The target was the proteic killer suppression protein.

Target sequence: MDVGYKDNKLEKLCTNQREMQRKRPDIQKKLRLRINALRAAETLGDLVADDPGGAWHDLHGKRAGTWAGELSGNWRLLVEPTPNALSAVDATVVDIEDYH

Starting antibody Fv, numbered sequentially along each chain: VH: QVQLQQSGPRLVRPSQTLSLTCAISGDSIDDGDYLWSWIRQSPSRGLEWLGRTIVFYSGKNYYAVSVKSRITVNPDTSRNQFTLQLNSVTPEDTALYYCAREVNLAGFYHAFDYWGQGTLVTVSS VL: QSALTQPASVSGSPGQSITISCTGTSSDVGYRNYVSWYQQHPDKAPKVLLYDVSKRPSGVSSRFSGSKSGNTASLTISGLQAEDQADYHCSSLTRPRRIVFGGGTKLTVL

Structure prediction before any mutation:
């Protein structure tokens, strides 16, 4: 998919291995795998089917249009596909969130 | 210290299947930072990317539109290698074939950083 | 489908600077910064010189530099040397997630 980032801080964290290791060593390996899976997939549907380790699912309510992929037991990578459909080829990384 | 070592026949008859193998040393084929590609070179077409396999991701492989109906790229994780199969070859498939490691890291870069030695395959009667 | 357009040949004298162009479309060279350059000596595999338009791998001379404007990327070789005589290829990612190469440029050092 074509992967964008909400802001420069999030882009640096998700795309710079030294920054990722320095700030988030707890999720570094899984964050790399989720971002690599996003880049490798052609569509959101391919991502969901073909990255089972991500356990990708859509969110509800005020977060409708956001999808979550696993980084750890509690941490999630949040992305917004454009459009919000399995055929989407564009996705924006919008947050890394603790599901406590 | 990553090396890609190619093997396979150098002469293939028209209508048969071209099969090549790329063996990897100094890295693992299931390394999540890399994809594994086949590229060929001919005087008339130059370098032409044929396709890739993605081991860390259970999704479909990607193939060039020009060959997607005839090509398969398969990983073999137990032997740390990957193969090219190109079906129904013609003399236009005569080329120097390379395997290459494709870097596809999030936001770092995209390039072929290690290449095999090349295998000249002739398709002829 | 999209072949990138490179000049078939360029030449220069030792110590000069030369530039090789690589022109594509908004779907490849003009799409983000996924342009790479390869040097290929006779009977050798290609070797990566630049990635992400302008970044050099470890061990690549600072005489090699890259840039991009719109749908055209450029490789510049400064302080031209005899060992720079080779073929040069550009490559780009294209939408969706495929690879295209240029036709190659033969550099002759006079």
């Amino acid at each position: 998919m074509d992967v964008g980032y909400k802001d420069n801080k999030l882009e640096k964290l998700c795309t710079n291995q030294r920054e990722m290791q320095r700030k988030r060593p707890d999720i570094q390996k899984k964050l790399r795998l989720r971002i690599n899976a996003l880049r490798a997939a052609e569509t959101l549907g391919d991502l969901v089917a073909d990255d089972p380790g991500g356990a990708w699912h859509d969110l509800h309510g005020k977060r409708a249009g956001t999808w979550a992929g696993e980084l750890s037991g509690n941490w999630r990578l949040l992305v917004e596909p454009t459009p919000n459909a399995l055929s989407a080829v564009d996705a924006t990384v919008v947050d890394i969130e603790d599901y406590h | 210290q990553v090396q890609l070592q190619q093997s396979g026949p150098r002469l293939v008859r028209p209508s048969q299947t071209l099969s090549l193998t790329c063996a990897i040393s100094g890295d693992s084929i299931d390394d999540g930072d890399y994809l594994w590609s086949w590229i060929r070179q001919s005087p008339s077409r130059g370098l032409e990317w044929l396709g890739r396999t993605i081991v860390f991701y259970s999704g479909k492989n990607y193939y060039a539109v020009s060959v997607k109906s005839r090509i398969t790229v398969n990983p073999d994780t137990s032997r740390n290698q990957f193969t090219l199969q190109l079906n129904s070859v013609t003399p236009e498939d005569t080329a120097l074939y390379y395997c290459a490691r494709e870097v596809n890291l999030a936001g770092f870069y995209h390039a072929f950083d290690y290449w095999g030695q090349g295998t000249l395959v002739t398709v002829s009667s | 489908q999209s072949a990138l357009t490179q000049p078939a040949s360029v030449s220069g004298s030792p110590g000069q600077s030369i530039t090789i162009s690589c022109t594509g479309t908004s779907s490849d060279v003009g799409y983000r910064n996924y342009v790479s350059w390869y040097q290929q000596h006779p009977d050798k595999a290609p070797k990566v010189l630049l990635y992400d338009v302008s970044k050099r791998p470890s061990g690549v001379s600072s005489r090699f530099s890259g840039s991009k404007s719109g749908n055209t990327a450029s490789l510049t070789i400064s302080g031209l040397q005899a060992e720079d005589q080779a073929d040069y290829h550009c490559s780009s990612l294209t939408r969706p997630r495929r690879i295209v190469f240029g036709g190659g440029t033969k550099l002759t050092v006079l």

All structures and binding effects described here are computed predictions, not measurements.

## Variant 1: light Arg32

Replacing light Arg32 with Trp made predicted binding much weaker. The arginine had rested against target Asp2 and hydrogen-bonded to the backbone of target Val3, whereas the variant could not be placed reliably on the target. A bulky, neutral ring probably suited this acidic spot less than a flexible, positive side chain. The starting design remained the baseline.

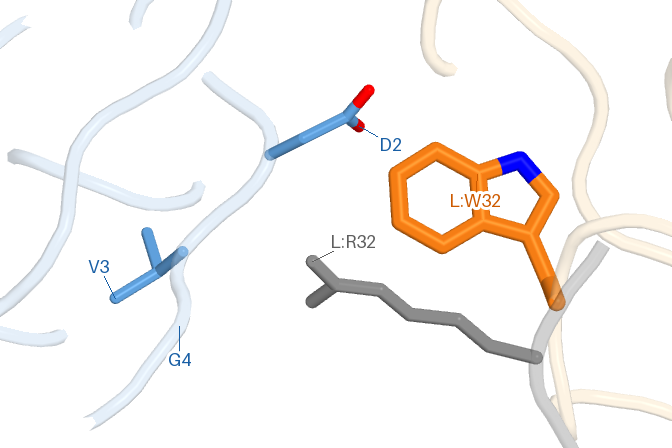
Light Arg32 to Trp, overlaid on the baseline pose, with the old side chain in gray, the new one in orange and target Asp2, Val3 and Gly4 in blue. In every panel, a dashed line is a polar contact in that particular model; only those that persist from model to model count as bonds in the text.

## Variant 2: heavy Gly32

With heavy Gly32 to Ser, the antibody was predicted to bind better. In this CDR-H1 position, both residues made a backbone hydrogen bond to target Asn36, so the contacts did not explain the gain. Serine is less flexible than glycine and may have steadied the loop. This variant became the baseline.

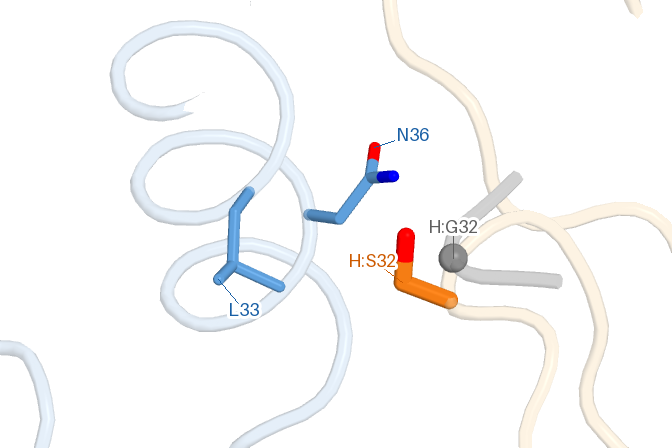
Heavy Gly32 to Ser, beside target Leu33 and Asn36.

## Variant 3: heavy Ser32 and light Pro96

Combining heavy Ser32 to Asp with light Pro96 to Thr had a strongly negative predicted effect. In the baseline, the serine's backbone bonded to target Asn36, and the proline, in CDR-L3, lay against target Glu42. The variant gave no dependable model of the complex, and this comparison could not separate the two replacements. Neither was kept.

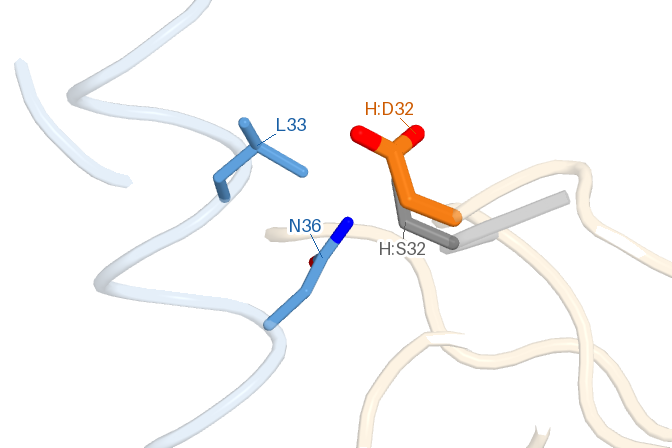
Heavy Ser32 to Asp, near target Leu33 and Asn36.

## Variant 4: heavy Leu105

Heavy Leu105 to Asp made the modelled interaction stronger. The leucine, in CDR-H3, had only grazed target Asn36 and Arg39. Aspartate formed a salt bridge with target Arg32, a hydrogen bond to target Gln17 and a backbone hydrogen bond to target Arg39. An acidic side chain seemed to suit these polar, positively charged surroundings better than a hydrophobic one. Heavy Asp105 joined Ser32 in the baseline.

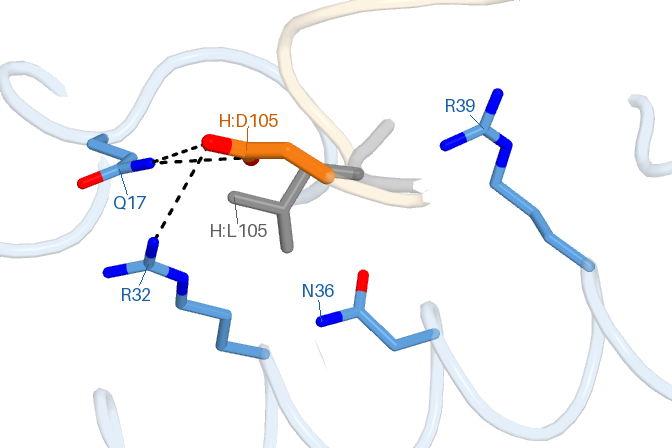
Heavy Leu105 to Asp, among target Gln17, Arg32, Asn36 and Arg39.

## Variant 5: light Pro96

On its own, light Pro96 to Thr left predicted binding much weaker. Proline had nestled against target Glu42 and Val89, and with threonine no trustworthy pose emerged. The proline ring probably supplied both a compact contact surface and a constraint on loop shape. This replacement could have accounted for the loss in variant 3, leaving the effect of heavy Asp32 unknown. The baseline kept its proline.

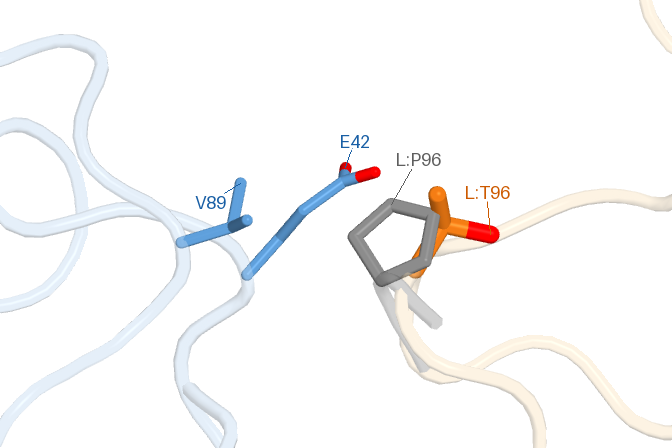
Light Pro96 to Thr, overlaid on the baseline pose beside target Glu42 and Val89.

## Variant 6: heavy Ser32

When heavy Ser32 was returned to Gly, the modelled interaction got weaker. The backbone hydrogen bond to target Asn36 survived, but heavy Asn104 lost its backbone hydrogen bond to target Arg39. This suggested that serine helped indirectly, perhaps by keeping neighbouring loops in position. Serine stayed in the baseline.

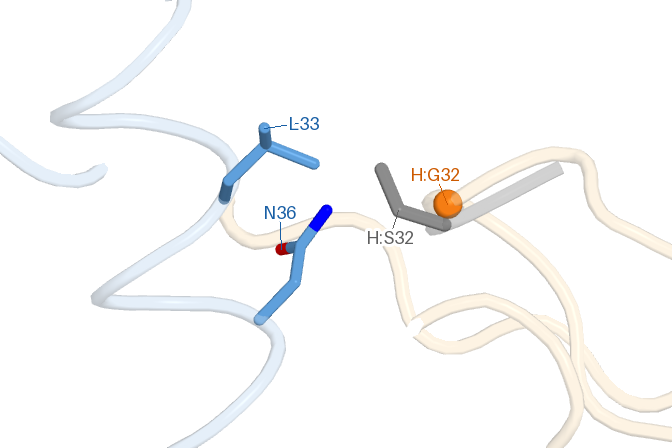
Heavy Ser32 to Gly, next to target Leu33 and Asn36.

## Variant 7: heavy Ser32 and Asn104

A variant pairing heavy Ser32 to Gly with heavy Asn104 to Gln was predicted to bind far worse. The serine had bonded to target Asn36, while the asparagine, in CDR-H3, had hydrogen-bonded to that residue's backbone and made a backbone hydrogen bond to target Arg39. The new complex was too uncertain to interpret. Glycine alone had cost less, which hinted that glutamine added to the damage. Both were dropped.

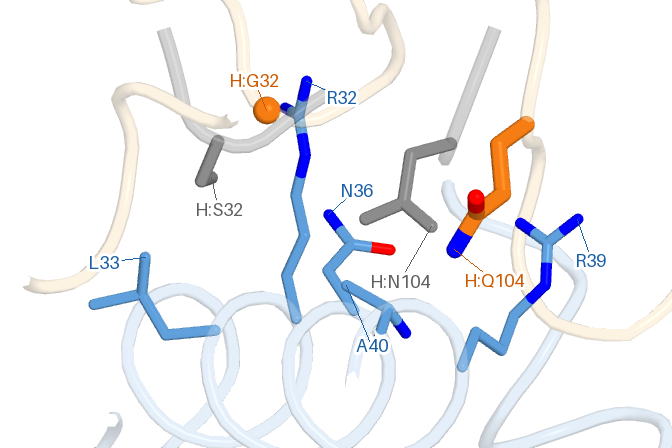
Heavy Ser32 to Gly and Asn104 to Gln, with target Arg32, Leu33, Asn36, Arg39 and Ala40.

## Variant 8: heavy Ala106 and Tyr109

For heavy Ala106 to Glu together with heavy Tyr109 to Glu, the predicted effect was strongly negative. The alanine had fitted against target Thr15 and Ile35 and made a backbone hydrogen bond to target Asn36. The tyrosine had made one to target Arg39. No reliable pose was found for the variant.

A long, charged side chain may have been a poor fit for the alanine's niche, although either replacement could have been responsible. Nearby target arginines evidently did not make every added acid useful. The baseline was unchanged.

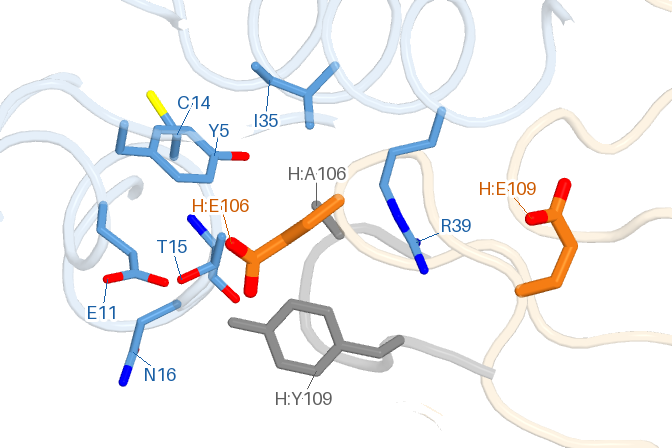
Heavy Ala106 to Glu and Tyr109 to Glu, overlaid on the baseline pose near target residues including Glu11, Thr15, Ile35 and Arg39.

## Variant 9: heavy Asn104

Heavy Asn104 to Gln, made alone, weakened the modelled interaction sharply. Asparagine had linked target Asn36 and Arg39 through hydrogen bonds, but with glutamine the antibody had no well-defined position. Glutamine carries the same amide one carbon farther out, so exact reach probably mattered. The baseline retained asparagine.

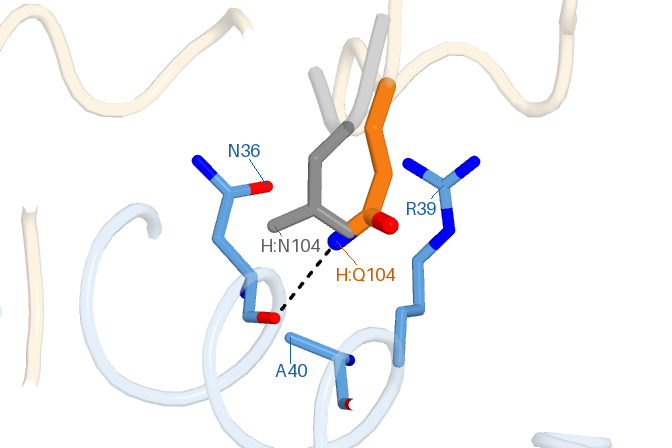
Heavy Asn104 to Gln, beside target Asn36, Arg39 and Ala40.

## Variant 10: heavy Asn104

With heavy Asn104 to Asp, predicted binding was also much weaker. The complex could not be modelled with confidence. Aspartate matches asparagine in size but lacks its hydrogen-bond-donating amide, and so probably could not keep the bond to the backbone of target Asn36. Together with variant 9, this suggested that the position needed both the short reach and the donor. Asparagine again stayed.

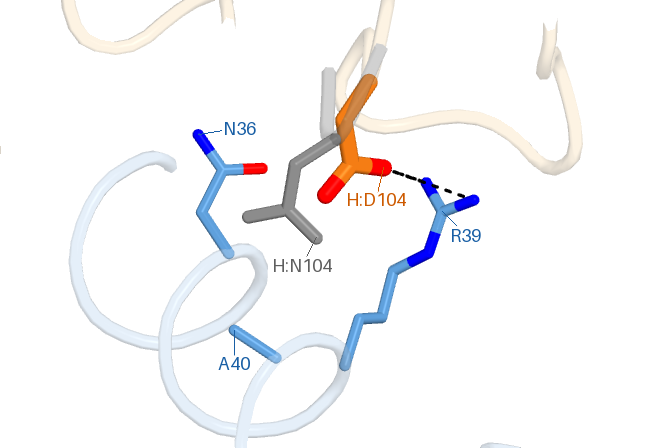
Heavy Asn104 to Asp, beside target Asn36, Arg39 and Ala40.

## Variant 11: light Pro96

Light Pro96 to Leu gave an antibody predicted to bind far worse. Where proline had touched target Glu42 and Val89, leucine found no consistent partner, and the antibody shifted on the target. Heavy Ser58 lost a hydrogen bond to the backbone of target Asp50, heavy Lys60 lost its packing with that aspartate, and heavy Ala106 no longer lay against target Ile35.

Since polar threonine and hydrophobic leucine both fared badly, proline's shape was the likely requirement. It remained in the baseline.

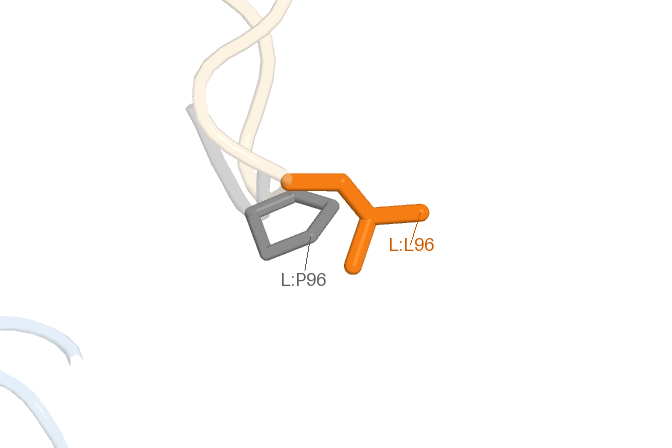
Light Pro96 to Leu, with the baseline antibody overlaid on the new pose and no target residue close enough to draw.

## Variant 12: heavy Asp105 and Phe108

Heavy Asp105 to Glu and heavy Phe108 to Ser together had a positive predicted effect. Glutamate kept the backbone hydrogen bond to target Arg39 but gave up aspartate's links to target Gln17 and Arg32. Serine only brushed target Arg39, to which phenylalanine had made a backbone hydrogen bond.

The new contacts appeared elsewhere. Heavy Asp31 gained a salt bridge with target Arg32, heavy Ser32 settled against target Asn36, and heavy His110 hydrogen-bonded to target Arg39. Meanwhile, hydrogen bonds were lost from heavy Tyr109 to target Arg39, from light Tyr31 to target Asp2 and from light Arg32 to target Val3. The benefit may have come from this wider rearrangement, and neither replacement could be credited alone. Both entered the baseline.

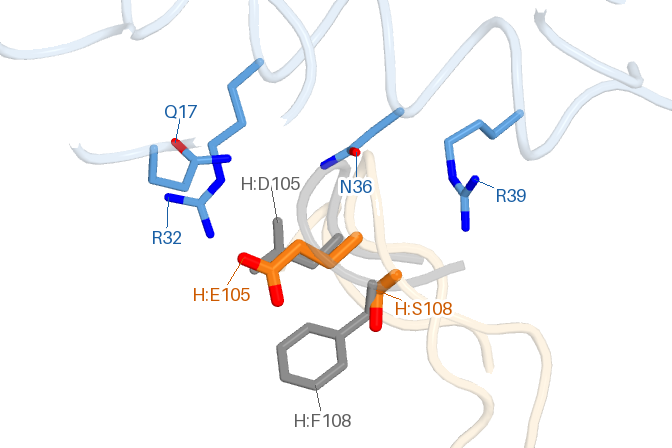
Heavy Asp105 to Glu and Phe108 to Ser, with target Gln17, Arg32, Asn36 and Arg39.

## Variant 13: heavy Ile54

After heavy Ile54 was changed to Asn, the modelled interaction got much weaker. The isoleucine, in CDR-H2, had pressed against target Ala40, which asparagine scarcely reached. Heavy Tyr57 gained packing with target Asn36 and hydrogen bonds to the backbones of target Leu33 and Ala37. However, heavy Ser32 and Phe56 lost their packing with target Asn36, and heavy Asp31 lost its salt bridge with target Arg32.

The hydrophobic isoleucine probably helped seat the loops on the target helix, and the new hydrogen bonds did not compensate for its removal. The replacement was discarded.

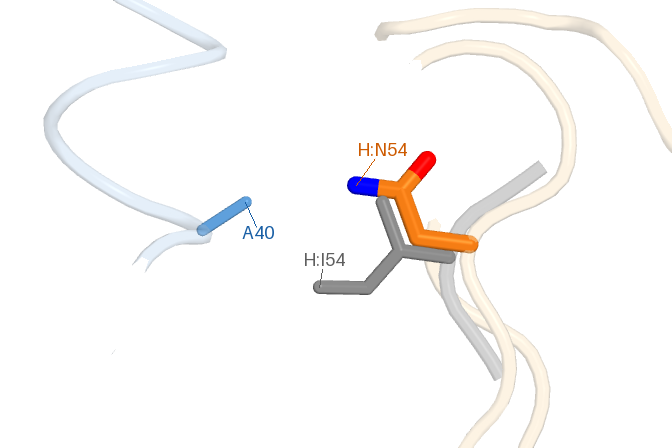
Heavy Ile54 to Asn, next to target Ala40.

## Variant 14: heavy Phe56 and light Arg97

With heavy Phe56 to Gly and light Arg97 to Lys, predicted binding was far weaker. The phenylalanine had covered target Leu33, Asn36, Ala37 and Ala40. The arginine had leaned on target Met1, hydrogen-bonded to its backbone and formed a salt bridge with target Asp2. The variant yielded no convincing pose.

Glycine removed a broad aromatic surface, while lysine kept the charge but lacked arginine's flat hydrogen-bonding group. Either could have mattered, and neither was carried forward.

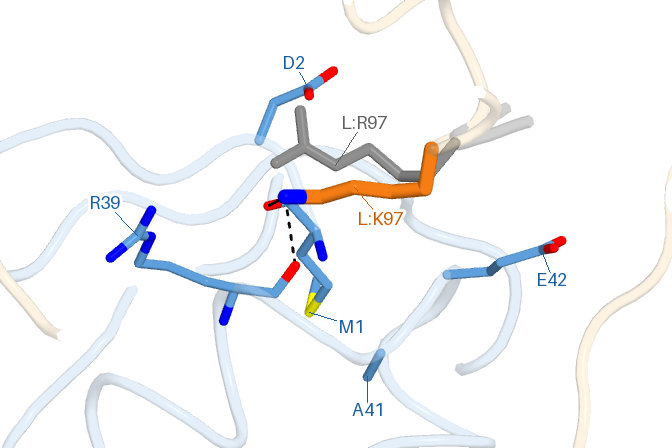
Light Arg97 to Lys, among target Met1, Asp2, Arg39, Ala41 and Glu42.

## Variant 15: heavy Ser58

Heavy Ser58 to Asp had a large negative predicted effect. The serine, in CDR-H2, had shared a backbone-to-backbone hydrogen bond with target Asp50, while the variant's placement was uncertain. Such a bond does not use the side chain, but it would have held the new carboxylate near the target's own, making repulsion a plausible cause. The baseline kept serine.

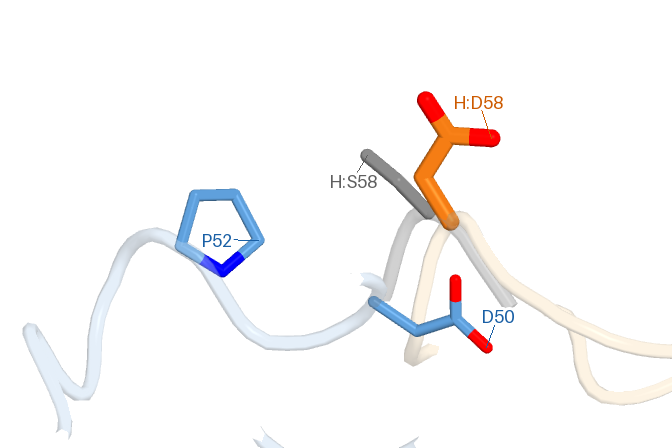
Heavy Ser58 to Asp, overlaid on the baseline pose beside target Asp50 and Pro52.

## The final design

Variant 12 was the best design overall and was predicted to bind far better than the start. Its net replacements were heavy Gly32 to Ser, Leu105 to Glu and Phe108 to Ser, and its interface was modelled with confidence.

Final sequence: VH: QVQLQQSGPRLVRPSQTLSLTCAISGDSIDDSDYLWSWIRQSPSRGLEWLGRTIVFYSGKNYYAVSVKSRITVNPDTSRNQFTLQLNSVTPEDTALYYCAREVNEAGSYHAFDYWGQGTLVTVSS VL: QSALTQPASVSGSPGQSITISCTGTSSDVGYRNYVSWYQQHPDKAPKVLLYDVSKRPSGVSSRFSGSKSGNTASLTISGLQAEDQADYHCSSLTRPRRIVFGGGTKLTVL

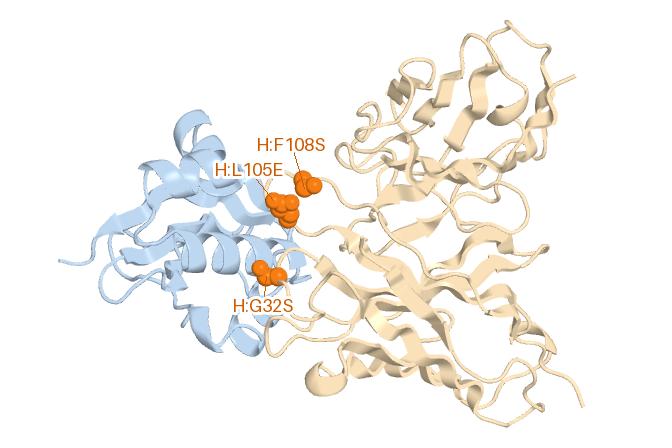
The whole final complex, with the target in pale blue, the antibody in pale orange and the side chains that differ from the start as orange spheres.

## What the predictions favored

Along the target helix from Arg32 to Ala40, the predictions favored a mixture of charge pairing, hydrogen bonds and hydrophobic cover. Heavy Asp31 and Asp33 paired with target Arg32, while heavy Ser32 and Asn104 bonded to target Asn36. Nonpolar heavy Ile54, Phe56 and Ala106 lay against the helix. Near target Arg39, heavy position 105 did better with an acid than with leucine, and best as glutamate combined with heavy Ser108.

At the target's acidic patches, the best model used basic or neutral partners. Heavy Lys60 and Tyr62 met target Asp46, and heavy Tyr57 and Ser58 met target Asp50. Light Arg32, Arg95, Arg97 and Arg98 between them engaged target Asp2, Glu42 and Asp90, with light Pro96 probably shaping CDR-L3.

The predictions argued against replacing that proline, lengthening or charging heavy Asn104, making heavy Ile54 polar or restoring glycine at heavy position 32. They also disfavored an acid at heavy position 58 and a bulky neutral ring in place of light Arg32.